# Fitting a nanobody to a Sphingomonas diguanylate cyclase

This site on a diguanylate cyclase from an unclassified Sphingomonas mixes oily and charged chemistry. One helix displays hydrophobic side chains among arginines and a glutamate, next to a loop with exposed backbone. A binder must cover the nonpolar surface without leaving buried polar groups unpaired.

Target sequence: MTIRQPRWAFHAVPSASASGLWECDLATEQLIWSDGVYDLFGLPRGVAIDRAATLAQYVPESRIAMECHRVAAIRDKTGFTVDAQIRVDGAVRWIRIAAHVECIDGAAVRLRGAKYDVTLERSLIAA

Starting nanobody: EVQLVESGGGLVQAGGSLRLSCAASGFTFSSSNFYWYRQAPGKEREWVAAILSDGGTAYADSVKGRFTISRDNSKNTVYLQMNSLKPEDTAVYYCNVLIIGRGRPPSDYWGQGTQVTVSS

Every structure and change in binding here is a computed prediction rather than a measurement. Numbering runs sequentially along each chain, without an antibody scheme.

At the start, binder Asp54 and Asp108 form salt bridges with target Arg63 and Arg75, respectively. Binder Tyr35, Leu52 and Leu98 lie along the helix, while the CDR3 backbone hydrogen-bonds to target Leu26 and Ala27. Each round makes substitutions in the best nanobody so far, called the baseline, and is compared with it.

## Round 1: p.Gly56Phe

With p.Gly56Phe in CDR2, predicted binding is far weaker. The glycine only grazes target Ile64, and the variant cannot be placed reliably. A large ring may not fit here, or the loop may need glycine's flexibility.

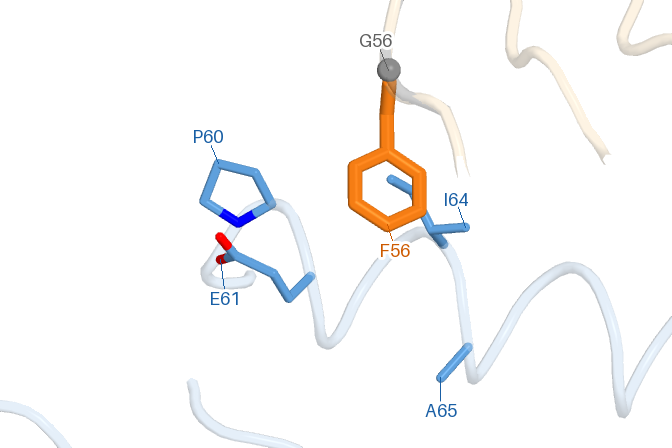
Here p.Gly56Phe is overlaid on the baseline pose near target Pro60, Glu61, Ile64 and Ala65, with the old residue gray, the new orange and the target blue. Throughout, dashed lines are the polar contacts of just the one model drawn; the text counts only contacts that most of the models share.

## Round 2: p.Asp54Lys

The CDR2 substitution p.Asp54Lys comes out far behind in the prediction. Aspartate pairs with target Arg63, whereas lysine yields no dependable complex. Reversing the charge probably turns attraction into repulsion.

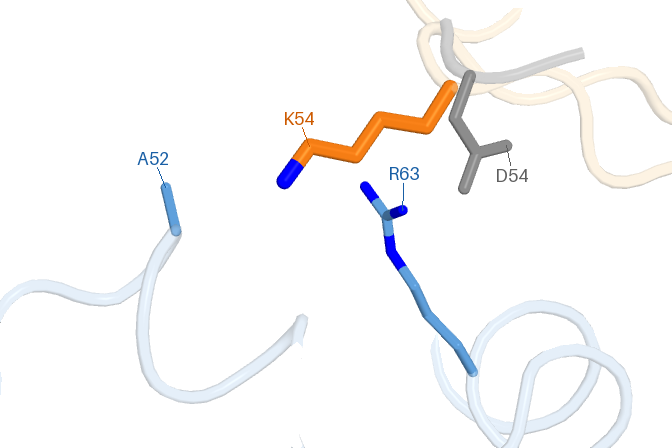
An overlay places p.Asp54Lys near target Ala52 and Arg63.

## Round 3: p.Asp108Thr

In CDR3, p.Asp108Thr is computed to be highly unfavorable. Aspartate rests against target Arg75 and forms a salt bridge with it. Neutral threonine cannot balance that charge, which may be why the variant's pose is uncertain.

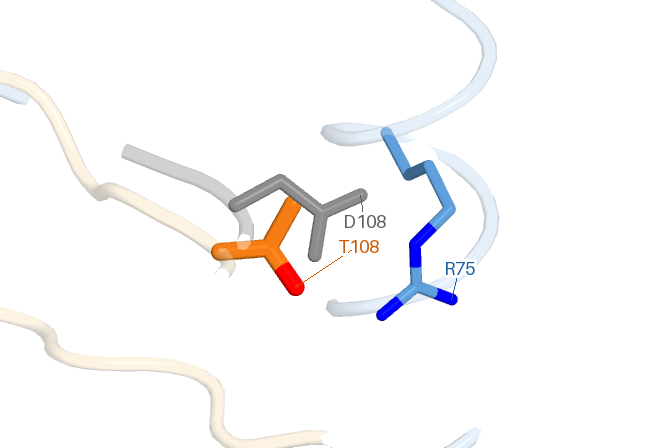
An overlay shows p.Asp108Thr beside target Arg75.

## Round 4: p.Thr57Ile

The nanobody carrying p.Thr57Ile in CDR2 is predicted to bind more weakly. Threonine just reaches target Ile64, and isoleucine leaves the docking unresolved. Added bulk or the missing hydroxyl could be responsible.

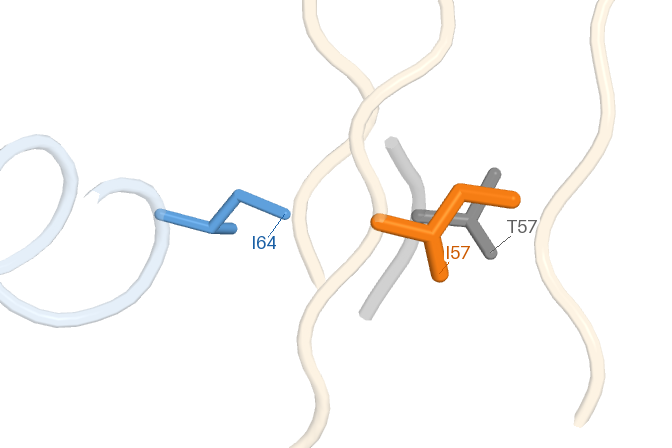
Substitution p.Thr57Ile appears with target Ile64.

## Round 5: p.Gly56Lys and p.Leu98Ile

Combining p.Gly56Lys in CDR2 with p.Leu98Ile in CDR3 makes predicted binding much weaker. In the baseline, the glycine skims target Ile64 and the leucine covers target Val71 and Ile74. The variant has no trustworthy pose. Losing glycine echoes round 1, but isoleucine's branching near the backbone could also interfere.

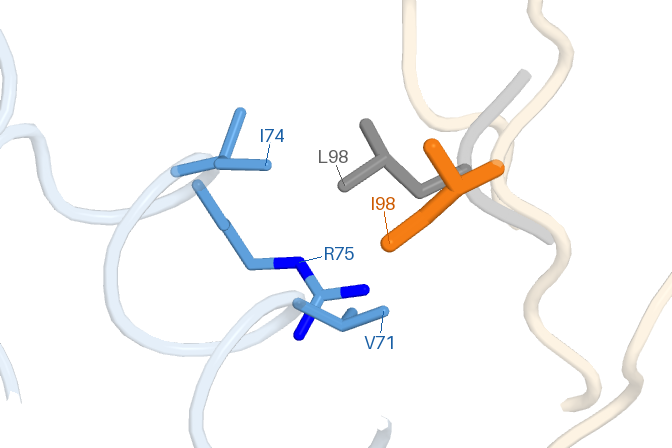
An overlay sets p.Leu98Ile among target Val71, Ile74 and Arg75.

## Round 6: p.Ser32Asn and p.Thr57Ala

Together, p.Ser32Asn in CDR1 and p.Thr57Ala in CDR2 come out ahead in the prediction, and both enter the baseline. Binder position 32 has no persistent target contact before or after, and alanine brushes target Ile64 as threonine does. The contacts do not explain the gain, and neither substitution can be credited alone.

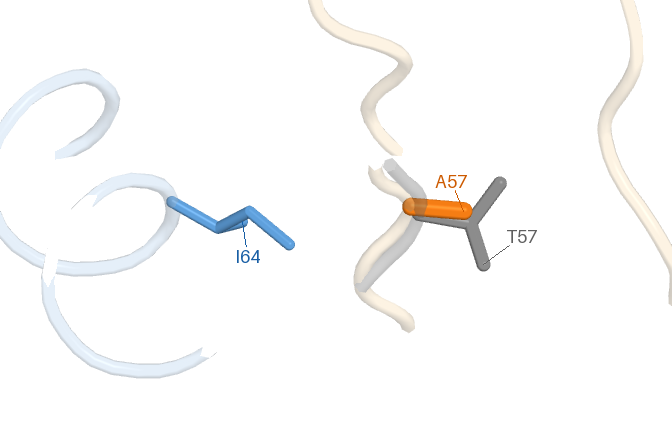
Substitution p.Thr57Ala is drawn beside target Ile64.

## Round 7: p.Asp54Glu and p.Pro106Phe

Pairing p.Asp54Glu in CDR2 with p.Pro106Phe in CDR3 is computed to be strongly unfavorable. The aspartate bridges to target Arg63, and the proline nestles against target Leu26, Ile74 and Ala108. No reliable arrangement emerges for the variant. Glutamate keeps the charge but may overreach, while phenylalanine may crowd the site or reshape the loop.

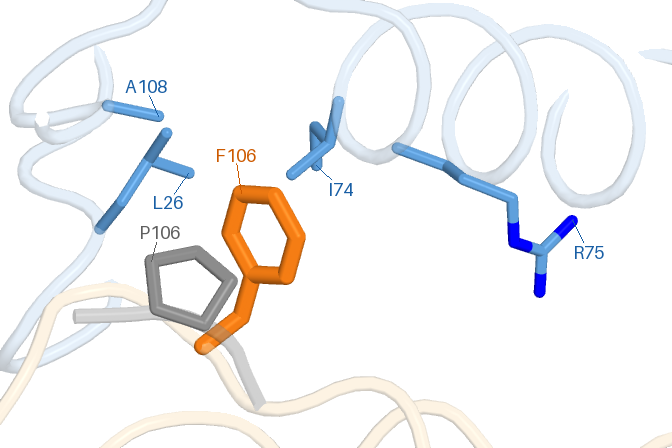
An overlay shows p.Pro106Phe with target Leu26, Ile74, Arg75 and Ala108.

## Round 8: p.Phe34Met

Predicted binding is about the same with p.Phe34Met in CDR1, so the baseline keeps phenylalanine. Neither side chain steadily engages the target, consistent with the lack of effect.

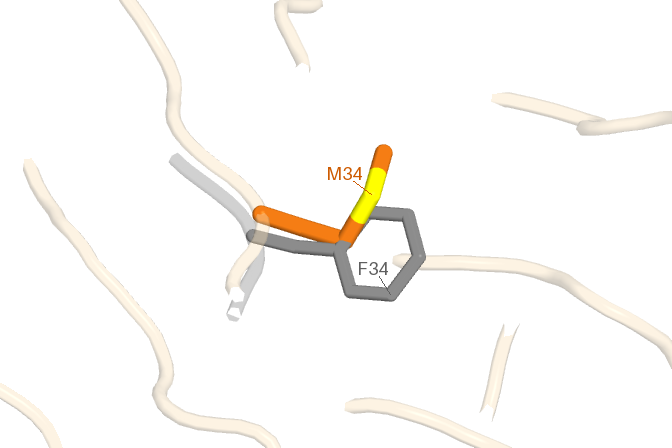
Substitution p.Phe34Met has no target residue near enough to draw.

## Round 9: p.Tyr35Asn

The CDR1 substitution p.Tyr35Asn comes out roughly level in the prediction and is not kept. Tyrosine leans on target Val71, while the smaller asparagine only grazes target Arg75. The ring's packing therefore seems dispensable in this baseline.

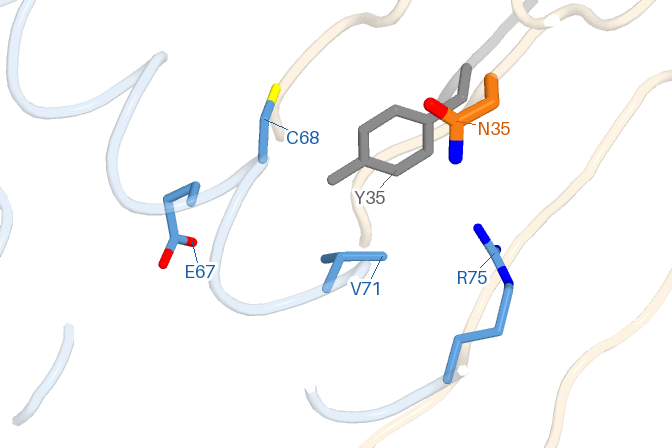
Target Glu67, Cys68, Val71 and Arg75 are drawn around p.Tyr35Asn.

## Round 10: p.Ala58Gly

With p.Ala58Gly in CDR2, the nanobody is predicted to bind far more tightly and becomes the baseline. Both residues make only glancing contact with target Ile64. Elsewhere, binder framework Trp47 now meets target Cys68, while binder Gly101 loses its backbone hydrogen bond to target Leu26. Removing a methyl group may let the nanobody settle differently against the helix.

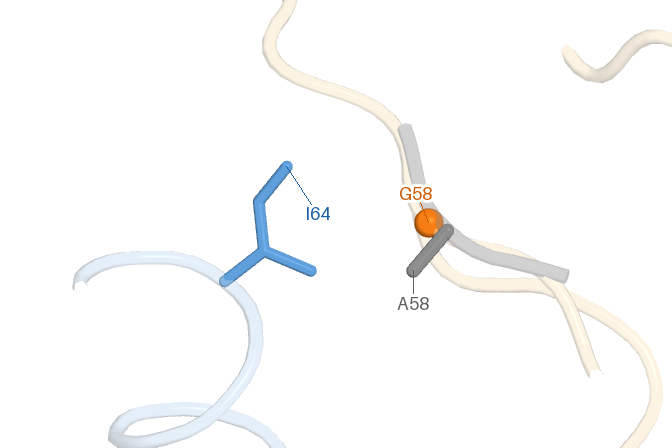
Substitution p.Ala58Gly is shown near target Ile64.

## Round 11: p.Gly101Tyr

In CDR3, p.Gly101Tyr leaves predicted binding far weaker. Glycine lightly touches the target from Leu26 through Glu29, and the tyrosine variant finds no convincing placement. A bulky ring probably disturbs the close approach of the two backbones.

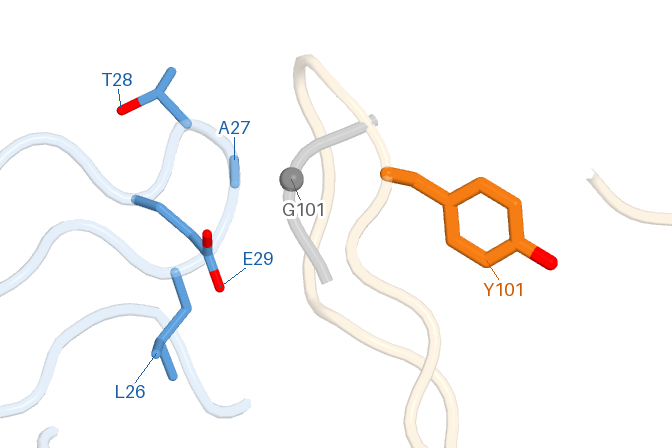
Substitution p.Gly101Tyr appears beside target Leu26, Ala27, Thr28 and Glu29.

## Round 12: p.Leu98Met

The CDR3 substitution p.Leu98Met is computed to be favorable and is carried forward. Its packing shifts from target Val71 and Ile74 to Ile74 and Arg75. Binder Tyr35 also gains contact with target Cys68, and binder Gly101 regains its backbone bond to target Leu26. Flexible, unbranched methionine may follow the helix surface more easily than leucine.

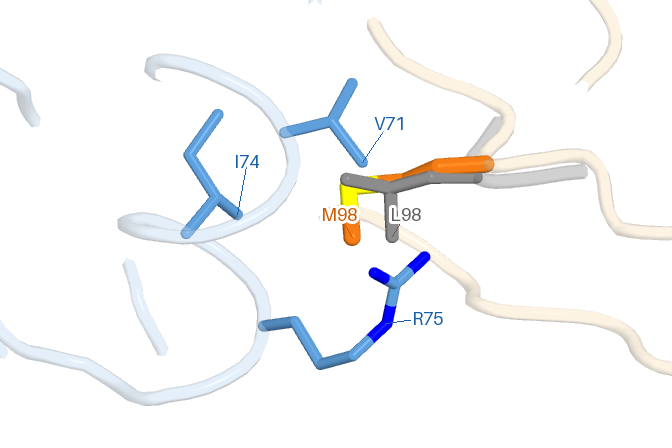
Target Val71, Ile74 and Arg75 accompany p.Leu98Met.

## Round 13: p.Gly56Pro and p.Gly101Ser

The combination of p.Gly56Pro in CDR2 and p.Gly101Ser in CDR3 comes out behind in the prediction. Proline skims target Arg63 as well as Ile64. Serine trades glycine's backbone bond to target Leu26 for a faint contact with Ala27.

Binder Ile100 gains packing against target Ala27, but binder Arg102 and Gly103 lose their backbone bonds to it. A baseline hydrogen bond from binder Asn33 to target Glu67 also disappears. These losses plausibly explain the result, though either substitution could cause them.

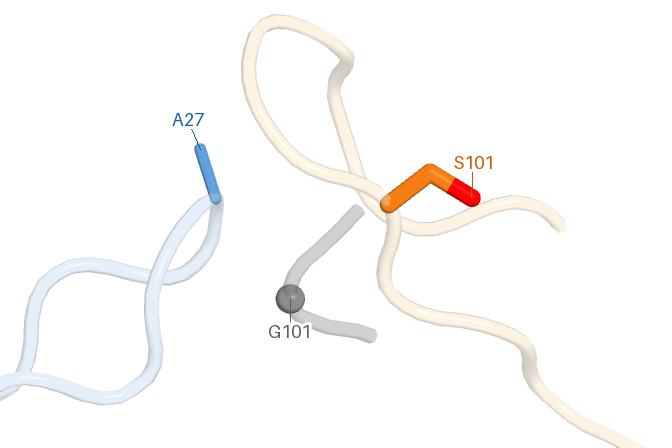
Substitution p.Gly101Ser is shown near target Ala27, with the old binder laid onto the new pose.

## Round 14: p.Tyr35Lys

Predicted binding is much weaker with p.Tyr35Lys in CDR1. Tyrosine lies against target Cys68 and Val71, while the lysine variant has no well-defined pose. Since an earlier baseline tolerates asparagine, positive charge near target Arg75 is a likelier cause than loss of the ring.

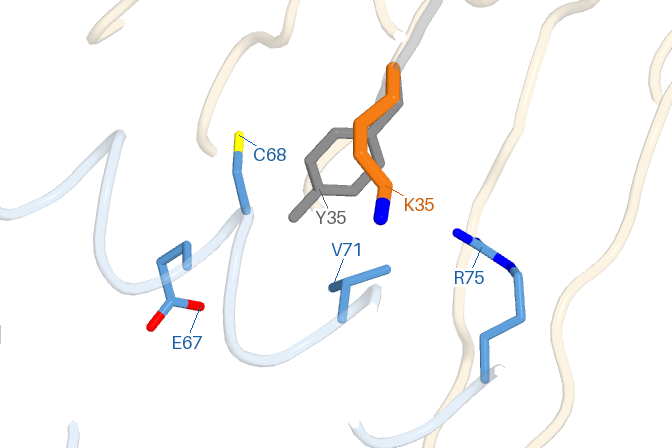
An overlay places p.Tyr35Lys among target Glu67, Cys68, Val71 and Arg75.

## Round 15: p.Asp54Glu and p.Asn96Gly

A nanobody with p.Asp54Glu in CDR2 and p.Asn96Gly in CDR3 is predicted to bind far more weakly. The original residues supply a salt bridge to target Arg63 and a hydrogen bond to target Arg75, and the variant cannot be docked with confidence. Glycine removes the amide side chain, but glutamate, never tested alone, may also contribute.

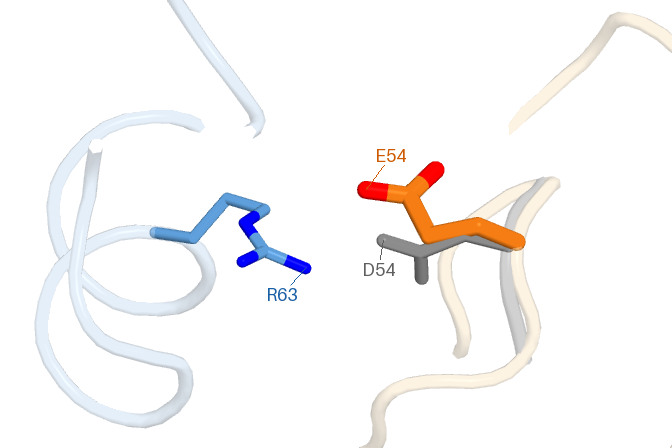
An overlay shows p.Asp54Glu beside target Arg63.

## Round 16: p.Asp108Tyr

In CDR3, p.Asp108Tyr comes out far behind in the prediction. Tyrosine cannot reproduce aspartate's salt bridge with target Arg75, and the modelled complex is unreliable. Aromatic rings can stack on arginine, but this result and round 3 suggest that the negative charge matters more.

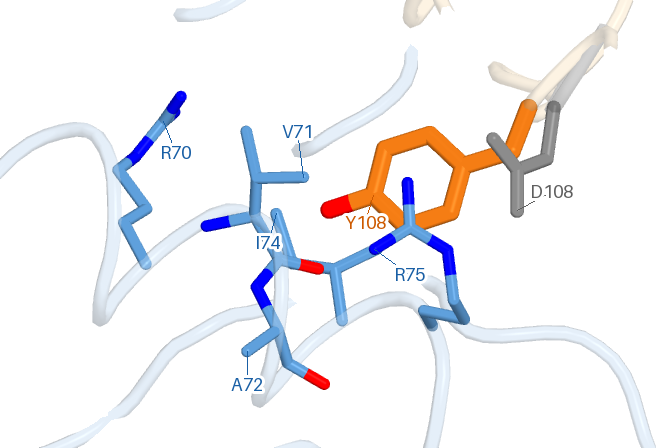
An overlay sets p.Asp108Tyr near target Arg70, Val71, Ala72, Ile74 and Arg75.

## What this target wants from a binder

The best design carries p.Ser32Asn, p.Thr57Ala, p.Ala58Gly and p.Leu98Met. It is predicted to bind far more tightly than the starting nanobody, with a confidently modelled interface.

Final nanobody: EVQLVESGGGLVQAGGSLRLSCAASGFTFSSNNFYWYRQAPGKEREWVAAILSDGGAGYADSVKGRFTISRDNSKNTVYLQMNSLKPEDTAVYYCNVMIIGRGRPPSDYWGQGTQVTVSS

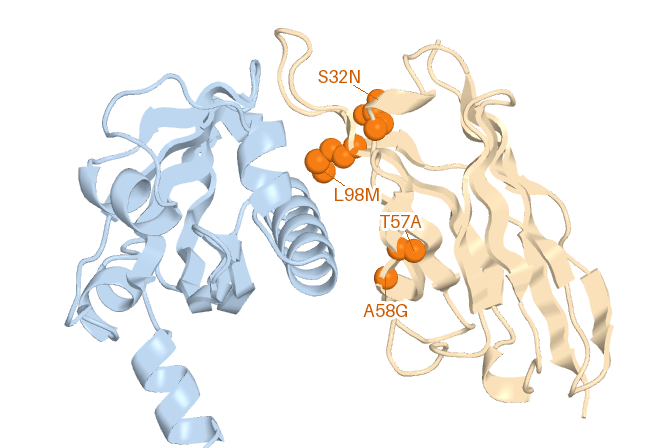
The final complex shows the target pale blue, the binder pale orange and the substituted side chains as orange spheres.

The predictions favor aspartates at binder positions 54 and 108, facing target Arg63 and Arg75. The latter arginine also hydrogen-bonds with binder Tyr37 and Asn96 and rests against binder Trp110. Between these charged anchors, binder Tyr35, Trp47, Leu52 and Met98 cover the helix, with methionine preferred over leucine at 98.

Binder Ile100, Pro105 and Pro106 supply nonpolar packing beside the helix, and the backbone of binder residues 101 to 103 pairs with the target loop. Small residues are also favored: glycine at binder positions 56, 58 and 101, and possibly alanine at 57, tested only alongside Asn32.

The predictions argue against lysine at binder positions 35 and 54, neutral replacements at 108, and added bulk at 56, 57 or 101. On this surface, a residue that makes little contact does not necessarily have room to grow.